Substitutions in a nanobody directed at a Pedobacter histidine phosphatase family protein

The target was a histidine phosphatase family protein from Pedobacter, with the sequence: MNKQLLLLRHGEAAYARAGADFERPLTTAGAEDVRLMAGKTADRQIRLAGVFSSPARRAFDTAVLFATGIGLPADGIVTLDEVYEAPVRTLLRTVTSFSDKLSTVILVGHNPGLTELANYLSDAEIYNLPTAGLVMISFPFNEWRLVSQGTGRADFTDSPEAY

The binder was a nanobody (VHH), numbered sequentially along its chain, and began as: DVQLVESGGGLVQPGGSLRLSCAASESIFSSDYLAWYRQGPGEQRELVAVILSEDISDYADSVKGRFTISRDNAKNMVYLLMSNLRPEDTAVYYCNRLGGTPWGQGTQVTVSS

The predicted pose of the binder on its target:
């Protein structure tokens, strides 16, 4: 099966008034945006095989709401420490390391890395992936290790702002 | 050293309501992600509700609009308010942190006429 990658930026997050940046949770508006995006993705009938997330609170909140909204068990979400505010080089290494048993994977993370990764991997020309913004990238091969600059096609981009 | 005590289950008629309670150890309750699960006869345990914060929670489609999860941080309690109960809601209900182990004994909910 050819590989498909979904990149999802975490939803709007609260200020870290009492804690560090890592602990910033979603706002209620951010949660609503993520639920909206999960619904739109479910309407596209995309069958995710893997859900991976930055361990940051705002990203994992997003992953939980998204997985639940598309009917996947939130227990299956895999956190990847290296994704927390990661640069493109790290994100690329992460993507190339996914198990080939997983044909369609979503990665929940942060900007600017996610925007830059989408543009690096595909023909997308995204200025700024907004919070709860989503990009789907298809590759013409069945091995994640082959993912590299320009090898993907951006099938669509979507965001709460479109609705 | 992890303790979970679920309670509040019982026999109820279709359309009825129950409020489940969970007393959880501090180590479980300190998690930001608290959840209720259920397991019917011969079925796998399934997530039915998760609470991420005081104002943010989510639900399995099968219970959406009928169940409400909440937490009381002062008492280390998690609740599940169940309304408009159906026979298919019959199960043992468990609380835990999301993805957590070990499990408590659960509380039986039986919906039958």

No experimental measurements were used, and all structures and effects on binding were computational predictions.

The first trial substituted V to L at position 50, in CDR2 of the binder, and with leucine in place predicted binding stayed about level. Valine had only grazed V64 of the target, and the longer leucine did no more. Elsewhere, binder D58 gained a hydrogen bond to target T68, while binder D32 lost its salt bridge to target R57 but also its proximity to the like-charged target E23. The substitution was not kept, and the starting design remained the parent sequence, the best design so far and the basis for the next trial.

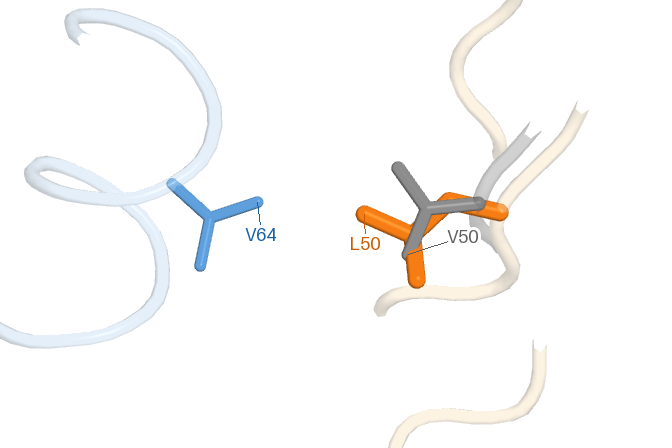
V to L at binder position 50 beside target V64, with the old side chain in gray, the new one in orange and the target in blue. Throughout, dashed lines are the polar contacts of just the one model drawn; a bond that most other predictions lack is treated as absent in the text.

The second trial combined D to Q at position 32 with Y to D at position 33, both in CDR1, and predicted affinity declined sharply from that of the parent sequence. Binder Y33 had rested against target F60 and hydrogen-bonded to target D61. Aspartate gave up those contacts and, although it formed a salt bridge with target R57, placed a negative charge beside D61. Binder Q32 hardly reached R57, and binder D58 lost its salt bridge to target R35. Trading aromatic packing for charge repulsion probably contributed, but the two substitutions could not be judged separately. Both were discarded.

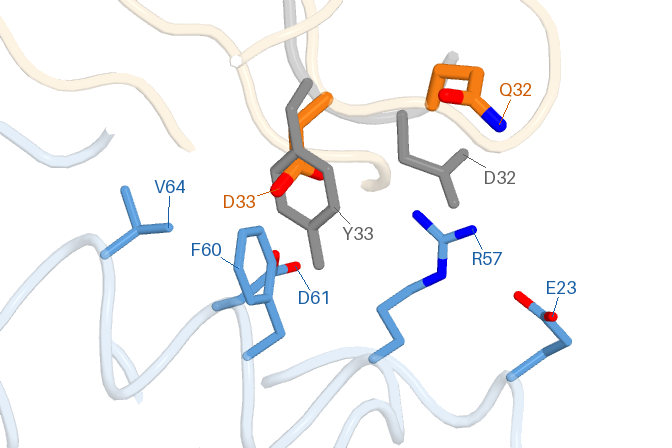
D to Q at position 32 and Y to D at position 33, with target E23, R57, F60 and D61.

The third trial, D to N at position 58 in CDR2, was predicted to be favorable for binding. Aspartate had formed a salt bridge with target R35 and lain against the helical target residues L65 and T68. Asparagine gave up the salt bridge, stayed against L65, and hydrogen-bonded to both T68 and the backbone of L65. Its amide can donate hydrogen bonds, which a charged carboxylate cannot, and this may have suited the site better. In CDR1, D32 lost its hold on target R57, while S31 gained a backbone hydrogen bond to that residue and Y33 settled against target R57 and V64. This variant became the parent sequence.

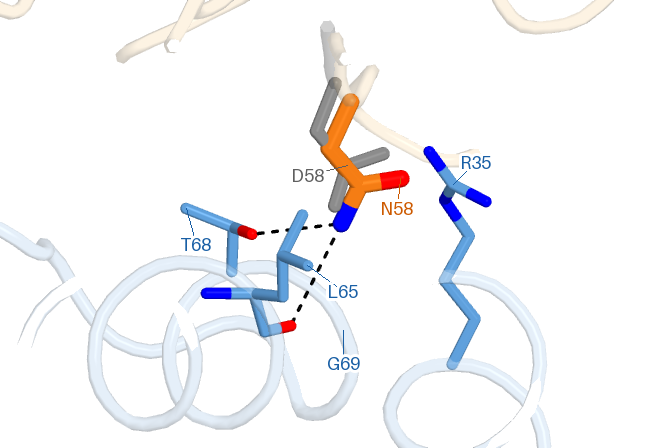
D to N at position 58, with target R35, L65, T68 and G69.

In the fourth trial, modelled binding with N to S at position 58 worsened greatly. Serine still hydrogen-bonded to target T68, but it neither touched target L65 nor bonded to its backbone, presumably because it was too short. In CDR3, L98 also lost contact with target V64, and G99 lost a backbone hydrogen bond to target D75. Asparagine was retained.

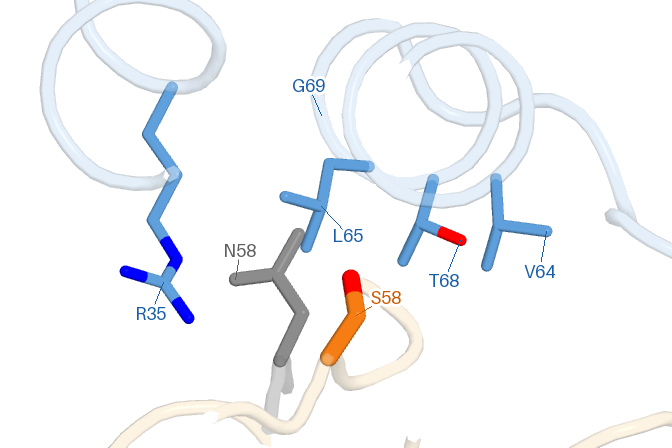
N to S at position 58, with target R35, V64, L65 and T68.

The fifth trial introduced I to Q at position 56 in CDR2, and with glutamine in place predicted binding fell steeply. Isoleucine had nestled among target L26, A31 and L65. The variant could not be placed reliably on the target, so its contacts were unknown, but a polar amide would be expected to fit this nonpolar patch poorly. The parent sequence was unchanged.

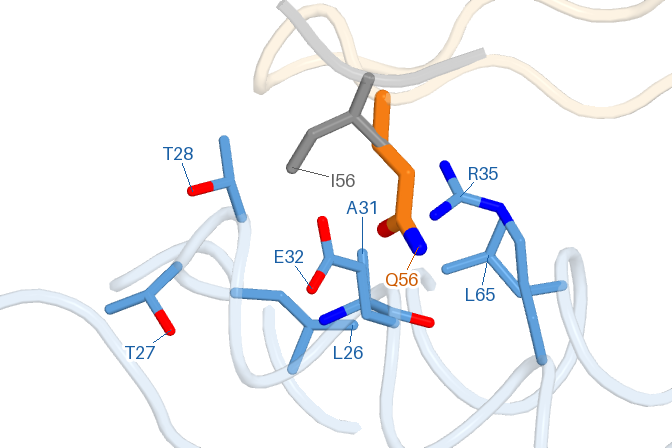
I to Q at position 56, overlaid on the pose of the parent sequence, with target L26, T28, A31 and L65.

For the sixth trial, S to A at position 57 in CDR2, computed affinity showed no real departure from the parent sequence. This binder residue hydrogen-bonded to target R35 through its backbone, and alanine did the same, which suggested that the serine hydroxyl contributed little. Binder N58 gained some packing against target T68 without evident benefit, and serine stayed.

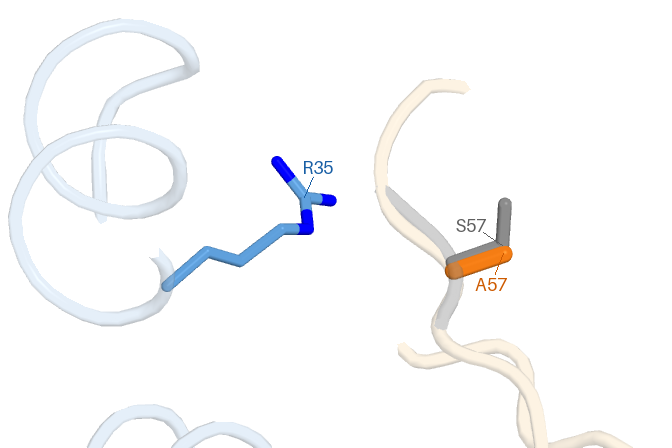
S to A at position 57, with target R35.

The seventh trial, S to R at position 31 in CDR1, had essentially no predicted effect on binding. The backbone hydrogen bond to target R57 persisted, and arginine reached target E23 to pack against it and form a salt bridge. It also brought its positive charge close to that of R57, so attraction and repulsion may have cancelled. The substitution was not carried forward.

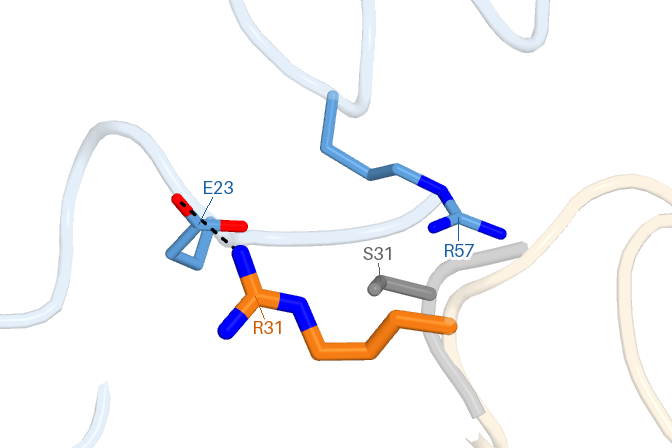
S to R at position 31, with target E23 and R57.

The eighth trial paired L to G at position 52 with N to D at position 58, both in CDR2, and predicted binding worsened markedly. No dependable model of the complex emerged. In the parent sequence, binder L52 had lain against target D61 and L65 and made a backbone hydrogen bond to target R57. Glycine removed that side chain and may have loosened the loop. The return to aspartate undid an earlier gain, however, so the loss could not be assigned to glycine alone. Neither was kept.

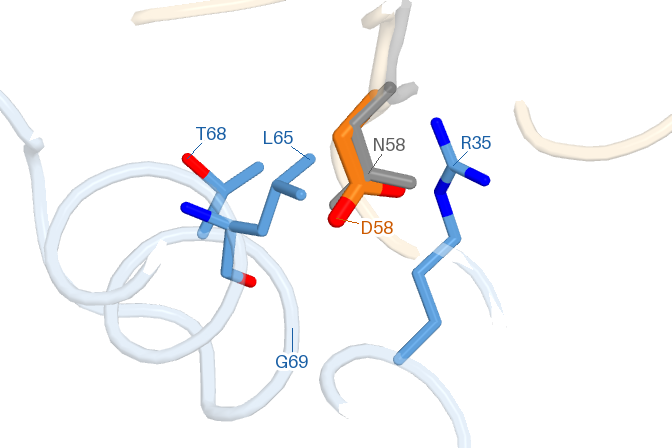
N to D at position 58, with target R35, L65, T68 and G69.

With Y to H at position 33 in place, in the ninth trial, modelled binding fell a long way. Tyrosine had hydrogen-bonded to target R57 and D61 while lying against target R57, F60 and V64. Histidine preserved the contact with F60 and the bond to D61 but no longer engaged R57 or V64, and binder S31 lost its backbone bond to R57. The smaller, more polar ring apparently could not span this helical surface, and tyrosine was retained.

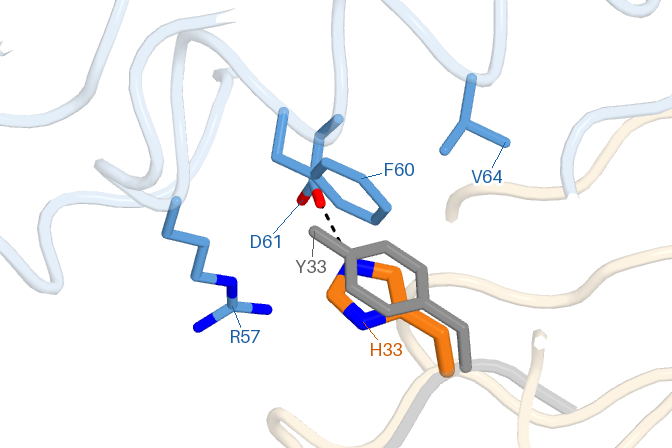
Y to H at position 33, with target R57, F60, D61 and V64.

The tenth trial combined L to I at position 98 with G to N at position 99, both in CDR3, and predicted affinity improved over the parent sequence. Isoleucine maintained the contacts of leucine with target V64 and A74 and added one with target D75. Asparagine kept the backbone hydrogen bond that glycine had made to D75 and also bonded to the backbone of target G76. Around target R57, binder D32 recovered its salt bridge, while binder S31 lost its bond and binder Y33 its packing. A closer fit to the target loop from A74 to G76 was a plausible explanation, though neither substitution was tested alone. Both entered the parent sequence, alongside N58.

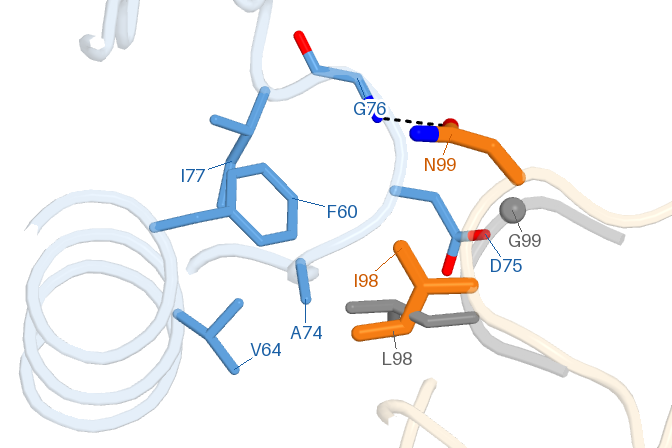
L to I at position 98 and G to N at position 99, with target V64, A74, D75 and G76.

The eleventh trial, Y to L at position 33 together with D to T at position 55 in CDR2, was computed to be strongly unfavorable for binding. The variant had no convincing placement on the target. Leucine lacked the aromatic ring that had covered target F60, D61 and V64, and its side chain could not hydrogen-bond to target R57 or D61. Binder D55 had only brushed target T28, making the loss of tyrosine the likelier cause, although this was not isolated. The pair was dropped.

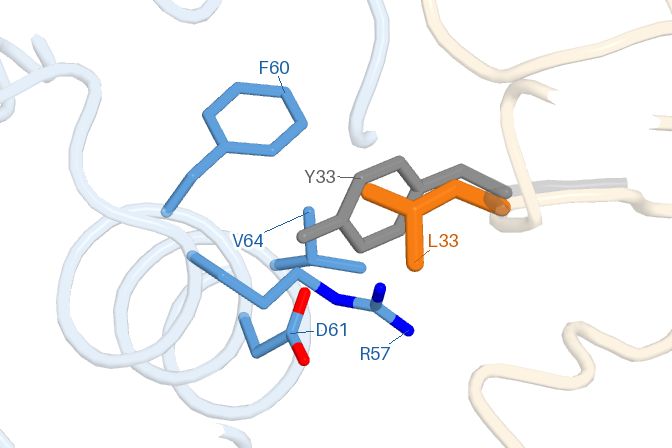
Y to L at position 33, with target R57, F60, D61 and V64.

In the twelfth trial, predicted binding with N to H at position 58 worsened severely. Histidine lay against target L65 and T68 and hydrogen-bonded to T68 but, like serine and aspartate, lacked the bond to the L65 backbone. That shared absence suggested that the backbone bond set asparagine apart. Binder D32 also lost its salt bridge to target R57, and binder V50 its contact with target V64. The parent sequence stood.

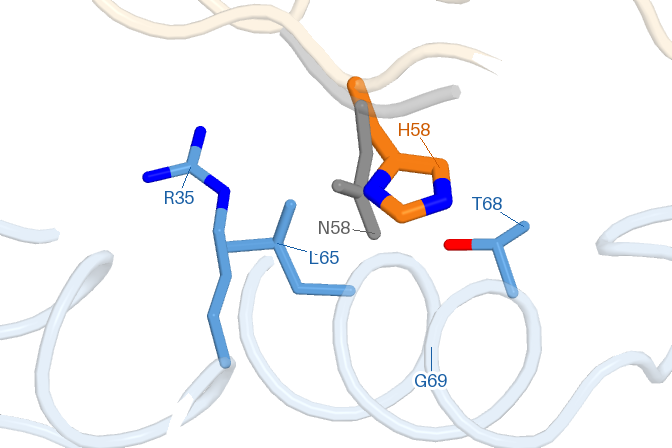
N to H at position 58, with target R35, L65, T68 and G69.

The thirteenth trial introduced L to F at position 52 and N to Y at position 58, and with both in place expected binding fell sharply. The bound arrangement was too uncertain for contacts to be read. Both original binder residues had touched target L65, so the larger rings may have crowded that part of the helix, and the amide that bonded to its backbone was gone. Neither substitution was adopted.

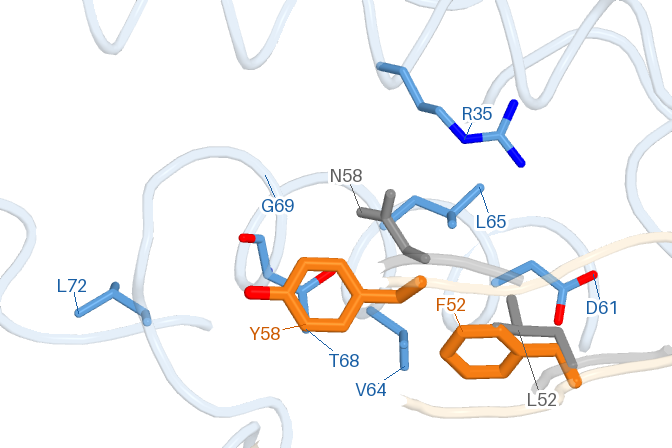
L to F at position 52 and N to Y at position 58, overlaid on the pose of the parent sequence, with target R35, D61, L65 and T68.

For the fourteenth trial, L to H at position 52 with G to L at position 100 in CDR3, modelled affinity declined far below that of the parent sequence. Again no trustworthy complex was obtained. Histidine put a polar ring where leucine had met target D61 and L65, while the new leucine added bulk where glycine had scarcely reached target D75. Either could have been responsible, and both were set aside.

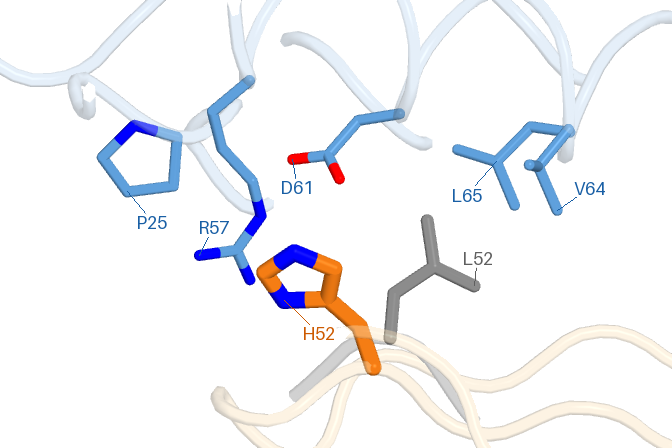
L to H at position 52, overlaid on the pose of the parent sequence, with target R57, D61, V64 and L65.

The fifteenth trial, I to T at position 98, was predicted to be highly unfavorable for binding. Isoleucine had contacted target V64, A74 and D75, whereas threonine reached only A74. The binder's framework residue Y37 lost its hydrogen bond to D75, and binder D32 its salt bridge to target R57, although binder Y33 gained contacts with target R57 and D61. Threonine is branched like isoleucine but smaller and polar, so nonpolar bulk appeared to matter here. Isoleucine was kept.

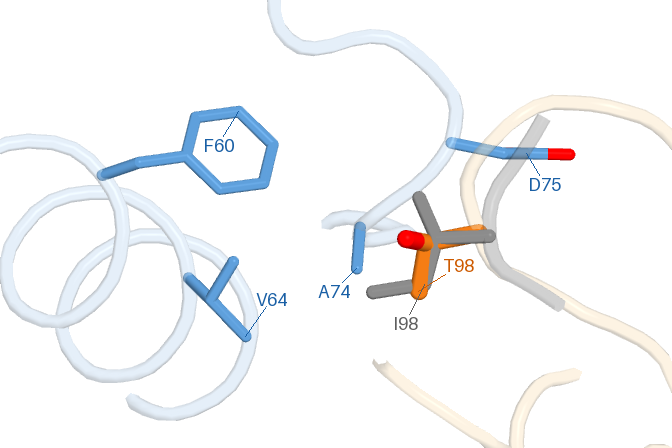
I to T at position 98, with target F60, V64, A74 and D75.

The best design overall came from the tenth trial and carried D to N at position 58, L to I at position 98 and G to N at position 99. It was predicted to bind far better than the starting design, with a confidently modelled interface, and its sequence was: DVQLVESGGGLVQPGGSLRLSCAASESIFSSDYLAWYRQGPGEQRELVAVILSEDISNYADSVKGRFTISRDNAKNMVYLLMSNLRPEDTAVYYCNRINGTPWGQGTQVTVSS

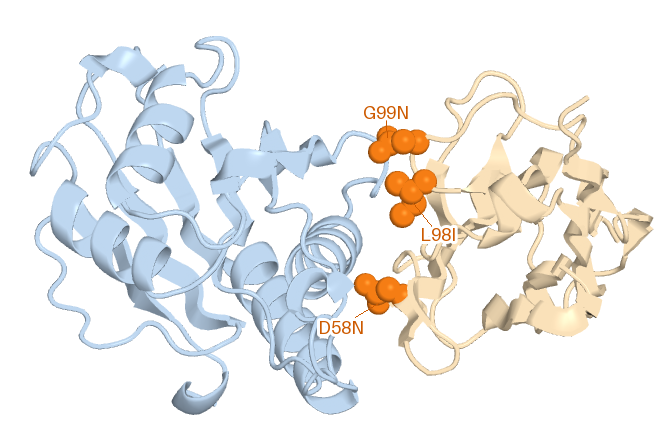
The whole final complex, with the target in pale blue, the binder in pale orange and the side chains that differ from the start as orange spheres.

Taken together, the predictions favored a binder that covered the target's helical surface with closely fitting side chains and also engaged the loop from A74 to G76. On the helices, they favored tyrosine at binder position 33, spanning target R57, F60, D61 and V64, and nonpolar isoleucine at position 56, against target L26, A31 and L65. At position 58 they favored asparagine, whose neutral amide bonded to target T68 and the L65 backbone. Leucine appeared suited to position 52, although it was only ever replaced alongside another substitution. At the loop, they favored aliphatic isoleucine at position 98 paired with hydrogen-bonding asparagine at position 99, with framework Y37 also meeting target D75. Binder positions 31, 50 and 57 tolerated the substitutions tried without benefiting from them, and a new salt bridge was no guarantee of improvement. The predictions argued against polar residues at positions 56 and 98, smaller side chains at position 33, and shorter, bulkier or negatively charged replacements for asparagine at position 58.